Substitutions in an antibody against a DUF2218 protein

Target, a DUF2218 domain-containing protein from Actinomycetes: MPTTTLVTSVQLSKAEALEILSDALSASWVSDDPGEVTLALHDGVMLSIEVPKFGEDLPLTLDCHHRDPKVLEQVVNQVVSTLTGTLGWTIHIPL

Starting antibody Fv: VH: EVQLVQSGAEVKKPGSSVKVSCKASGGNSNLRVVSWVRQAPGQGLEWMGGINRIFGVTNYAQKFQGRVTITADESTSTAYMELSSLRSEDTAVYYCARPDGGYSVLQLDSWGQGTLVTVSS VL: NFMLTQPHSVSESPGKTVTISCTRSSGNIGVFLVYWYQQRPGSAPTTVIYRNDKRPSGVPDRFSGSIDSSSNSASLTISGLKTEDEADYYCQSRDNKTNTAVFGGGTKLTVL

Here is the predicted structure of the unmutated complex.
């Protein structure tokens, strides 16, 4: 399945990140199982949150996925625009 | 230190509307994120809705969907809550609240003094 | 839709410790942030705990918050109780389906 990873500049707990991103992206949770929380974005794009273990100095990482790579690209561009423009985050998309 | 000052008490007839204002002043007084919470006499706190101007989002509790409108005026640092089709059970103290330096409508760090709205025939 | 259930009332003597529970009816409480508010009679509420376990400036360290995933509950613990702690206490958390806030029913704390 096509996936785009966004490496952010921020260090937040998973619960803090879920709260901010749910509001910022007008997203809802798809699952509330521990460690399985995924945000449903528009057009069926799913966003998963990866945080470093406590005490690690690694940034928050977001994984967006959708079966259609064109839909994925469009929604990822909107996510990046919101996070960089509104929240002032720095976003890196690894190749 | 920010202070939230709300408009004065109101007495309303059933079927009418009320618009309560909440003005921020002092400290960092911008009012980008605001929630409205009410409390009926002898009852608990009830979240009505919130506006997040940082993300351009307004959300309402299902109970109030279609009757409540929350807005904000950036130039005056003032938020508003309008409740329409008033009933006697809408008699309550209405509070505005905001985070101090956060993004969340759930983080209610600073509260207004409350506005009593009495709905009676 | 979900509920946050708190005991209706709790009481304890000055100097002792009390714990007020807040149980989430659906969804895993550990995924969502929990906030705690104190309301003294005739006053607006004030925050005593935010984001599960953090204290605002000016809130004494005898107030603490915790999450227990096994019981799907949050707890507010007040140690060294003082008569000024007599108040109503409300928990609050997120409804993830609607991006809205939900308060618990409130707990009246009596300090005897």
């Amino acid at each position: 399945m096509p996936t785009t990873t966004l490496v952010t500049s921020v260090q937040l707990s998973k619960a803090e990140a879920l709260e901010i991103l749910s509001d910022a992206l007008s997203a809802s949770w798809v699952s509330d199982d521990p460690g399985e929380v995924t945000l449903a974005l528009h057009d069926g794009v799913m966003l998963s949150i990866e945080v470093p273990k406590f005490g690690e100095d690694l940034p928050l990482t977001l994984d967006c996925h959708h079966r259609d790579p064109k839909v994925l690209e469009q929604v990822v561009n909107q996510v990046v625009s919101t996070l960089t423009g509104t929240l002032g985050w720095t976003i890196h998309i690894p190749l | 230190e920010v202070q939230l000052v709300q408009s004065g008490a109101e007495v309303k007839k059933p079927g009418s509307s009320v618009k309560v204002s909440c003005k921020a002043s002092g400290g960092n007084s911008n009012l980008r994120v605001v929630s409205w919470v009410r409390q009926a006499p002898g009852q608990g706190l009830e979240w009505m809705g919130g506006i997040n101007r940082i993300f351009g989002v307004t959300n309402y509790a299902q109970k109030f969907q279609g009757r409540v409108t929350i807005t904000a005026d950036e130039s005056t640092s003032t938020a508003y809550m309008e409740l329409s089709s008033l009933r006697s059970e809408d008699t309550a103290v209405y509070y505005c609240a905001r985070p101090d330096g956060g993004y969340s409508v759930l983080q209610l760090d600073s509260w207004g003094q409350g506005t009593l709205v009495t709905v009676s025939s | 839709n979900f509920m946050l259930t708190q005991p209706h009332s709790v009481s304890e003597s000055p100097g002792k410790t009390v714990t007020i529970s807040c149980t989430r009816s659906s969804g895993n409480i550990g995924v969502f942030l929990v906030y705690w508010y104190q309301q003294r009679p005739g006053s607006a509420p004030t925050t005593v705990i935010y984001r599960n376990d953090k204290r605002p400036s000016g809130v004494p360290d005898r107030f603490s918050g915790s999450i227990d995933s096994s019981s799907n509950s949050a707890s507010l613990t007040i140690s060294g109780l003082k008569t000024e702690d007599e108040a109503d206490y409300y928990c609050q958390s997120r409804d993830n389906k609607t991006n809205t806030a939900v308060f618990g029913g409130g707990t009246k704390l009596t300090v005897l």

HC and LC mark the antibody's heavy- and light-chain residues, numbered sequentially along each chain; residues without a chain label belong to the target.

The site combines helices and a loop. On the helices, acidic Glu16 and Asp23 pair with LC Arg51 and LC Arg94 respectively, while Glu19 hydrogen-bonds to HC Ser104 and LC Tyr35. HC Phe55 and HC Tyr103 cover Leu87, and the light chain meets the loop at Trp29, Asp32 and Pro34. All structures and outcomes here are computed predictions, untested by experiment.

1. Q: What happens with LC Phe32 to Tyr and LC Leu33 to Ala? A: The design underperforms the start in silico. Originally, LC Phe32 rests against Trp29, and LC Leu33 against Ala15, Glu16 and Glu19. Alanine probably leaves a gap, but the variant has no reliable pose to show it.

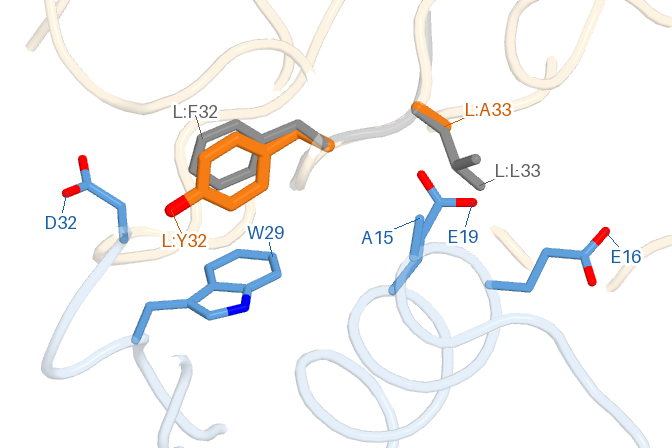
LC Leu33 to Ala and LC Phe32 to Tyr, old side chains gray and new ones orange, with target Ala15, Glu16, Glu19 and Trp29 in blue. In every panel, a dashed line is a polar contact in that particular model; the description keeps to bonds found in a majority of the models.

2. Q: How do HC Phe55 to Gln, LC Val31 to Phe and LC Lys54 to Tyr fare? A: Predicted affinity is lower than the start's. Glutamine removes a ring that covers Asp23, Ala24, Thr86 and Leu87, while the other substitutions add bulk near Asp32 and Glu16. The new contacts are uncertain, so any of them could be responsible.

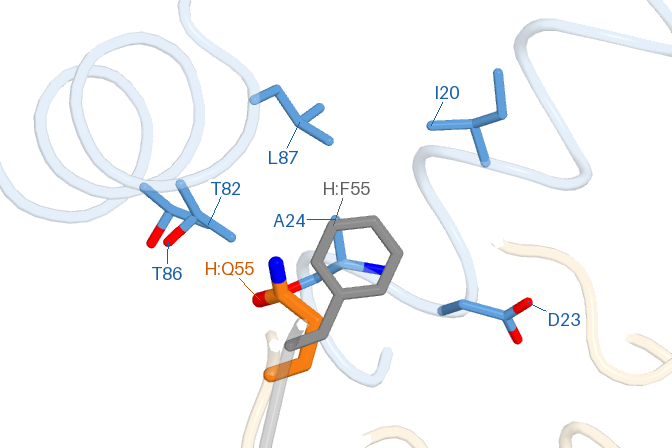
HC Phe55 to Gln, overlaid on the earlier pose near Asp23, Ala24, Thr86 and Leu87.

3. Q: What about HC Phe55 to Asn with HC Leu106 to Lys? A: Predicted affinity is about level, and the start remains the running best. HC Asn55 hydrogen-bonds to Ser26 and the Asp23 backbone. HC Lys106 forms a salt bridge with Asp23, where leucine only grazes Glu19. These polar contacts may offset the lost aromatic packing.

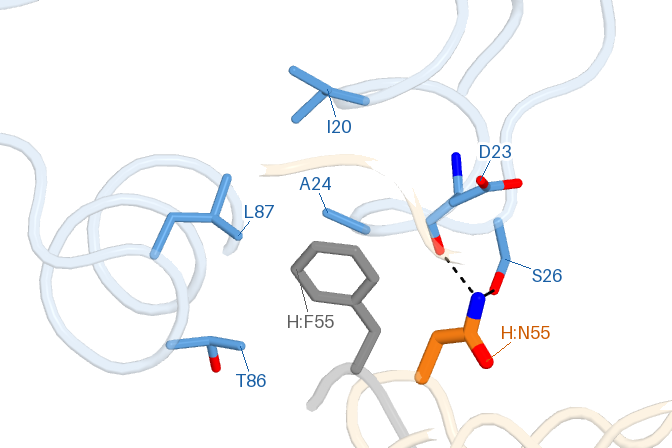
HC Phe55 to Asn, near Asp23, Ala24 and Ser26.

4. Q: What follows from HC Phe55 to Trp, LC Asn28 to Val and LC Arg94 to His? A: Together they are predicted to destabilize the complex. LC Asn28 originally touches Pro34, and LC Arg94 lies against Glu19 and Trp29 while pairing with Asp23. No dependable pose emerges, but histidine, shorter and mostly neutral, probably cannot keep that salt bridge.

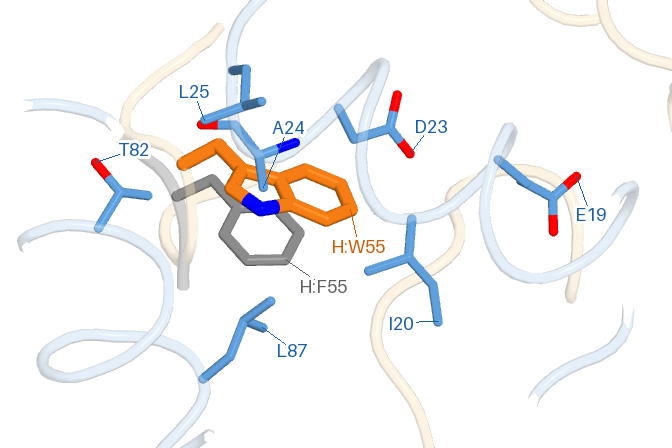
HC Phe55 to Trp, overlaid on the earlier pose near Ile20, Asp23, Ala24 and Leu87.

5. Q: What does LC Asn96 to Leu do alone? A: It roughly matches the running best in silico and is not kept. Leucine retains the Trp29 contact and reaches Leu18, and LC Lys97 also settles against Trp29. Extra contacts need not raise predicted affinity.

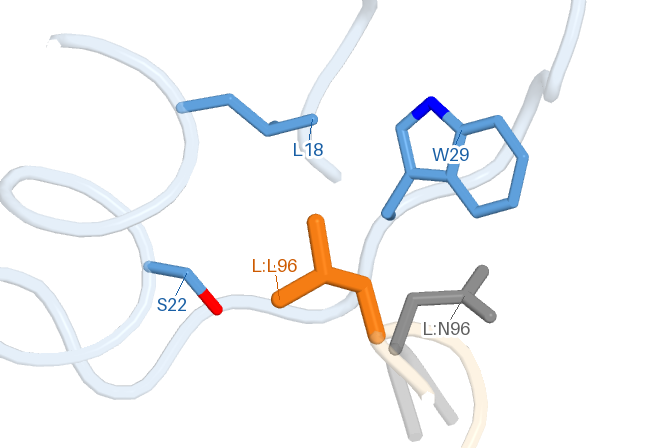
LC Asn96 to Leu, near Leu18, Ser22 and Trp29.

6. Q: And HC Ser104 to His, LC Val31 to Ile and LC Lys54 to Thr? A: This design is less likely to bind, by the model. The small hydroxyl of HC Ser104 hydrogen-bonds to Glu19, and a histidine ring may fit poorly there. With the pose unresolved, the changes beside Asp32 and Glu16 could also contribute.

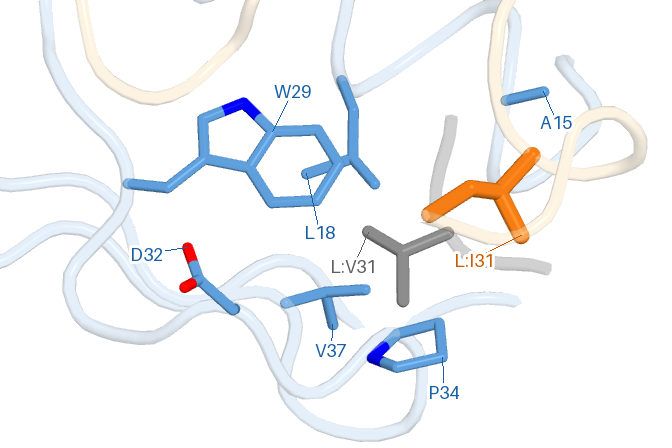
LC Val31 to Ile, near Leu18, Trp29 and Asp32.

7. Q: How do HC Phe55 to Trp, LC Asn28 to Asp and LC Tyr35 to Ser compare? A: They underperform the running best in silico. The new geometry is uncertain, but serine is probably too short to reach Glu19 as LC Tyr35 does, and aspartate brings negative charge toward an acidic site.

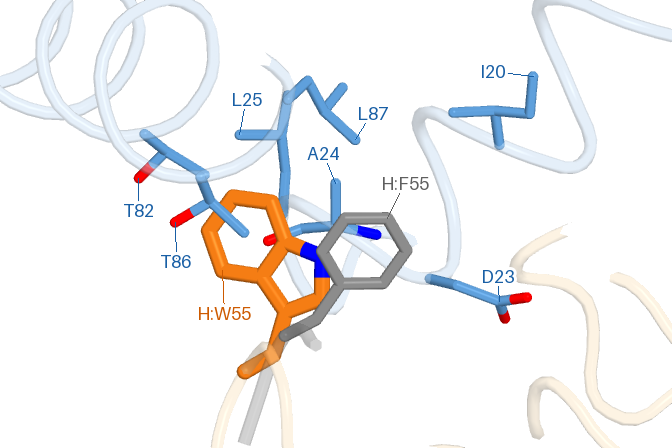
HC Phe55 to Trp, overlaid on the earlier pose near Ala24, Thr86 and Leu87.

8. Q: What is the effect of HC Phe55 to Tyr by itself? A: Predicted affinity is lower. The only addition is a hydroxyl on the ring that sits against Asp23, Ala24, Thr86 and Leu87. This patch may lack room for a larger aromatic side chain, though no trustworthy pose confirms it.

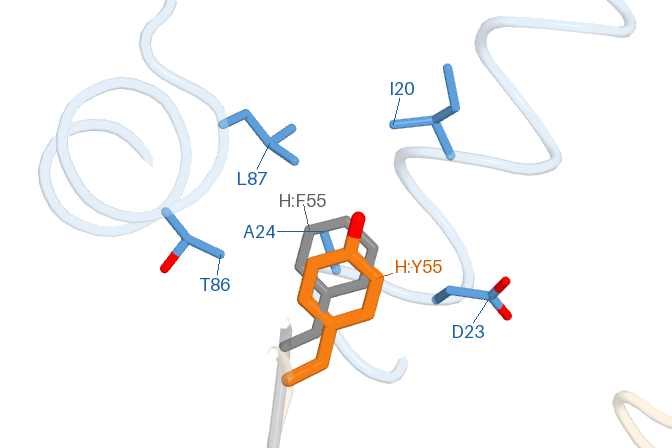
HC Phe55 to Tyr, near Asp23, Ala24, Thr86 and Leu87.

9. Q: What comes of HC Tyr103 to Leu, LC Tyr35 to Trp and LC Asn96 to Val? A: The set is predicted to destabilize the complex. It alters the partners of Leu87, Glu19 and Trp29 at once, and the model cannot place the result securely. Losing the LC Tyr35 hydroxyl is one plausible cause.

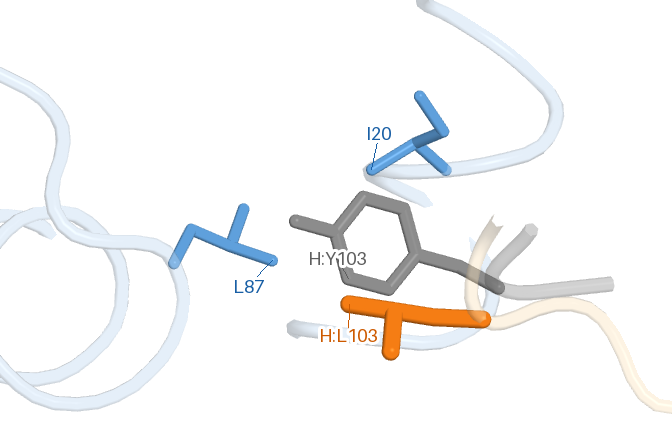
HC Tyr103 to Leu, overlaid on the earlier pose near Ile20 and Leu87.

10. Q: What about HC Ile54 to Val, LC Val31 to Thr and LC Leu33 to Ala? A: By the model, binding is less likely. HC Ile54 only brushes Thr86 and LC Val31 meets Asp32, whereas LC Leu33 lies across the helix. The new contacts are unknown, but LC Ala33 is shared with design 1, making it a suspect.

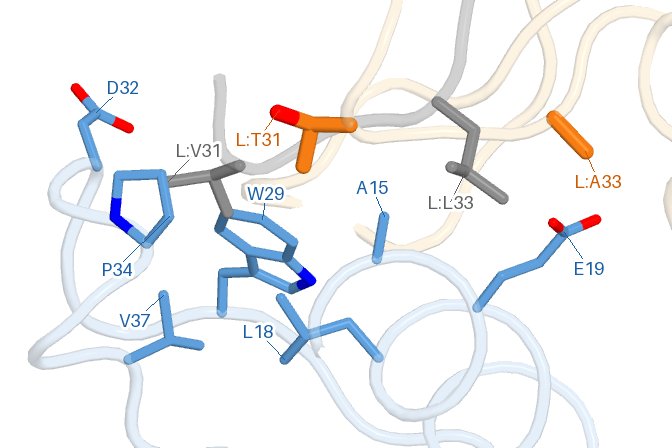
LC Val31 to Thr and LC Leu33 to Ala, near Ala15, Glu19 and Asp32.

11. Q: How does HC Tyr103 to Phe fare? A: Predicted affinity is essentially unchanged, so tyrosine stays. Either ring rests on Leu87, suggesting that the hydroxyl contributes little.

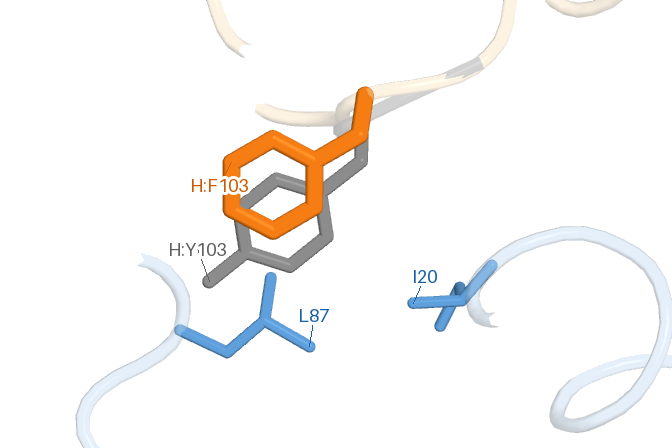
HC Tyr103 to Phe, near Ile20 and Leu87.

12. Q: What does LC Val31 to Leu do? A: It outperforms the start in silico and becomes the running best. Where valine touches Asp32, leucine nestles against Leu18 and Trp29; elsewhere, HC Phe55 gains contact with Ile20. The longer side chain appears to reach a hydrophobic patch that suits it better than a carboxylate.

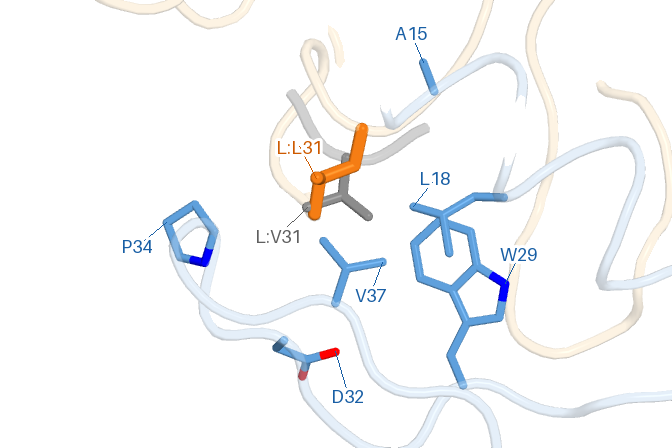
LC Val31 to Leu, near Leu18, Trp29 and Asp32.

13. Q: What happens with HC Leu106 to Tyr, LC Asn28 to Leu and LC Leu33 to Lys? A: Predicted affinity is far lower than the running best's. Lysine might seem suited to Glu16 and Glu19, but the nonpolar packing of LC Leu33 may matter more. Without a credible pose, its effect cannot be separated from the changes beside Glu19 and Pro34.

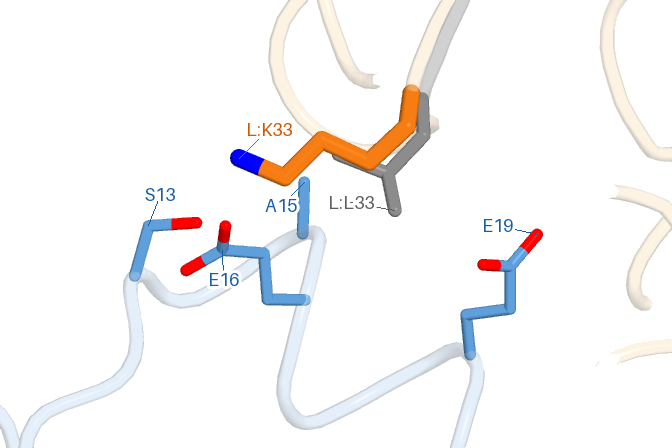
LC Leu33 to Lys, overlaid on the earlier pose near Ala15, Glu16 and Glu19.

14. Q: And LC Phe32 to Leu with LC Arg94 to Thr? A: The pair is predicted to destabilize the complex greatly. It removes both an aromatic partner of Trp29 and the charge that pairs with Asp23. Either loss could matter, and the new arrangement is unresolved.

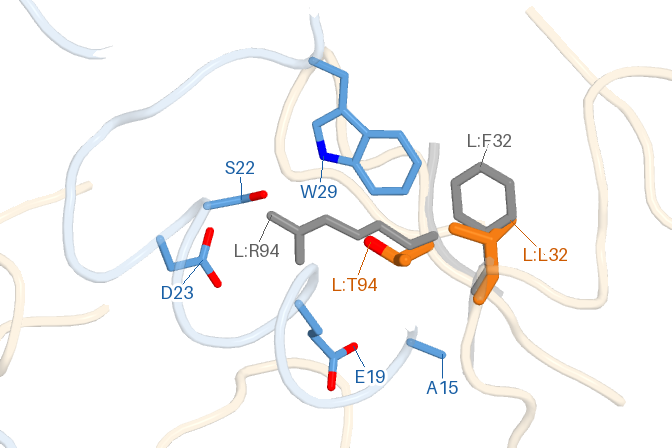
LC Arg94 to Thr and LC Phe32 to Leu, overlaid on the earlier pose near Asp23 and Trp29.

15. Q: How do HC Val57 to Leu, LC Phe32 to Tyr and LC Arg94 to Tyr compare? A: The design underperforms in silico by a wide margin. HC Val57 only skims Asp23 and Ser26, and LC position 32 stays aromatic. Losing the Asp23 salt bridge therefore seems the likeliest cause, although no firm pose supports this.

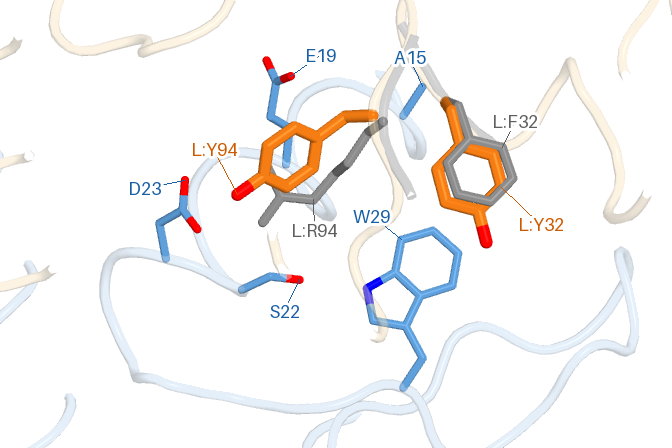
LC Arg94 to Tyr and LC Phe32 to Tyr, overlaid on the earlier pose near Asp23 and Trp29.

16. Q: What follows from HC Val57 to Thr and LC Asn99 to His? A: Predicted affinity is higher, and both join the running best. LC Asn99 hardly reaches Ser22, Asp23 and Ala27, whereas histidine presses against Ser22 and hydrogen-bonds to Asp23. HC Thr57 makes no lasting contact. Elsewhere, LC Leu31 adds Asp32, LC Arg94 hydrogen-bonds to Ser22, and HC Phe55 loses Ile20. The contacts point toward histidine, but no design isolates it.

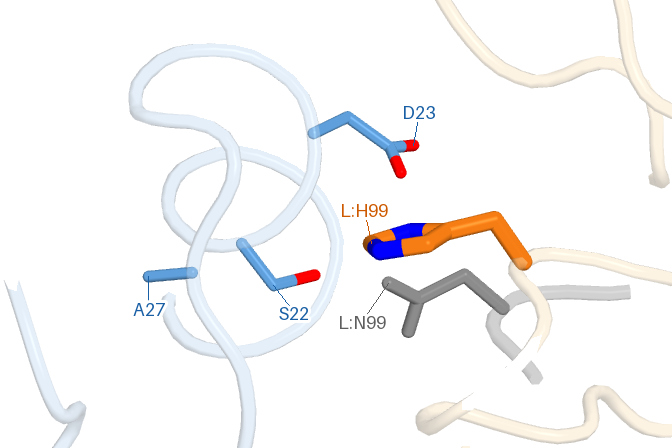
LC Asn99 to His, near Ser22, Asp23 and Ala27.

17. Q: What about HC Leu106 to Ala, LC Arg94 to Lys and LC His99 to Lys? A: Together they are predicted to stabilize the complex, and all are kept. LC Lys94 preserves the Glu19 packing and Asp23 salt bridge but drops the Ser22 hydrogen bond. LC Lys99 stays against Ser22 and hydrogen-bonds to the Ala27 backbone instead of Asp23. HC Ala106 has no persistent contact, and LC Tyr35 loses its bond to Glu19. The contacts alone do not explain the gain; added positive charge may suit this acidic surface.

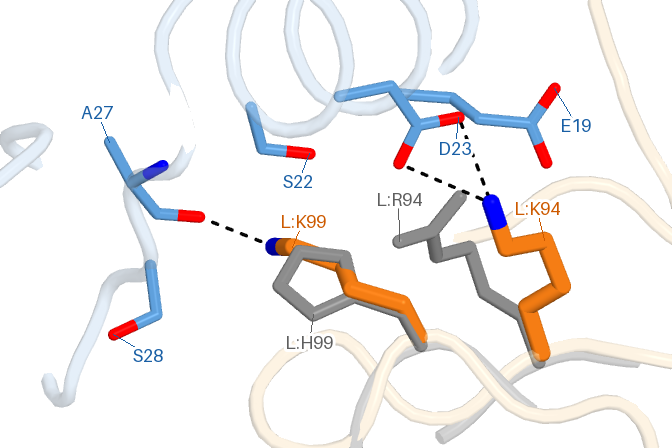
LC His99 to Lys and LC Arg94 to Lys, near Glu19, Ser22, Asp23 and Ala27.

Design 17 is the overall best, with far higher predicted affinity than the start. It carries HC Thr57, HC Ala106, LC Leu31, LC Lys94 and LC Lys99.

Its sequence: VH: EVQLVQSGAEVKKPGSSVKVSCKASGGNSNLRVVSWVRQAPGQGLEWMGGINRIFGTTNYAQKFQGRVTITADESTSTAYMELSSLRSEDTAVYYCARPDGGYSVAQLDSWGQGTLVTVSS VL: NFMLTQPHSVSESPGKTVTISCTRSSGNIGLFLVYWYQQRPGSAPTTVIYRNDKRPSGVPDRFSGSIDSSSNSASLTISGLKTEDEADYYCQSKDNKTKTAVFGGGTKLTVL

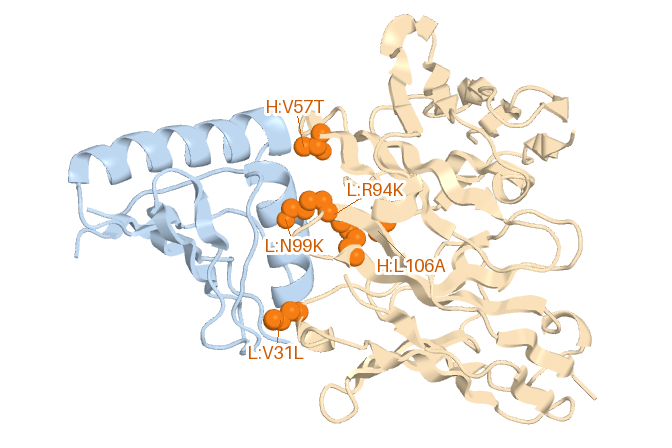
The whole final complex, target pale blue and antibody pale orange, with side chains that differ from the start as orange spheres.

The predictions favor a binder that meets this target's acids with positive or hydrogen-bonding side chains and covers the nonpolar patches beside them. That means Lys or Arg at LC 94 for Asp23, HC Ser104 for Glu19, and basic LC Arg51 and LC Lys54 beside Glu16. His or Lys at LC 99 extends the interface over Ser22.

For packing, the clearest preference is leucine at LC 31, reaching Leu18 and Trp29. The best design also keeps LC Phe32 on Trp29, LC Leu33 on the helix and HC Phe55 by Ala24 and Leu87, while either Tyr or Phe serves at HC 103.

The predictions disfavor tyrosine at HC 55. On the weaker evidence of combined substitutions, they also argue against tryptophan there, removing the positive charge at LC 94, or replacing LC Phe32, LC Leu33, LC Tyr35 or HC Ser104.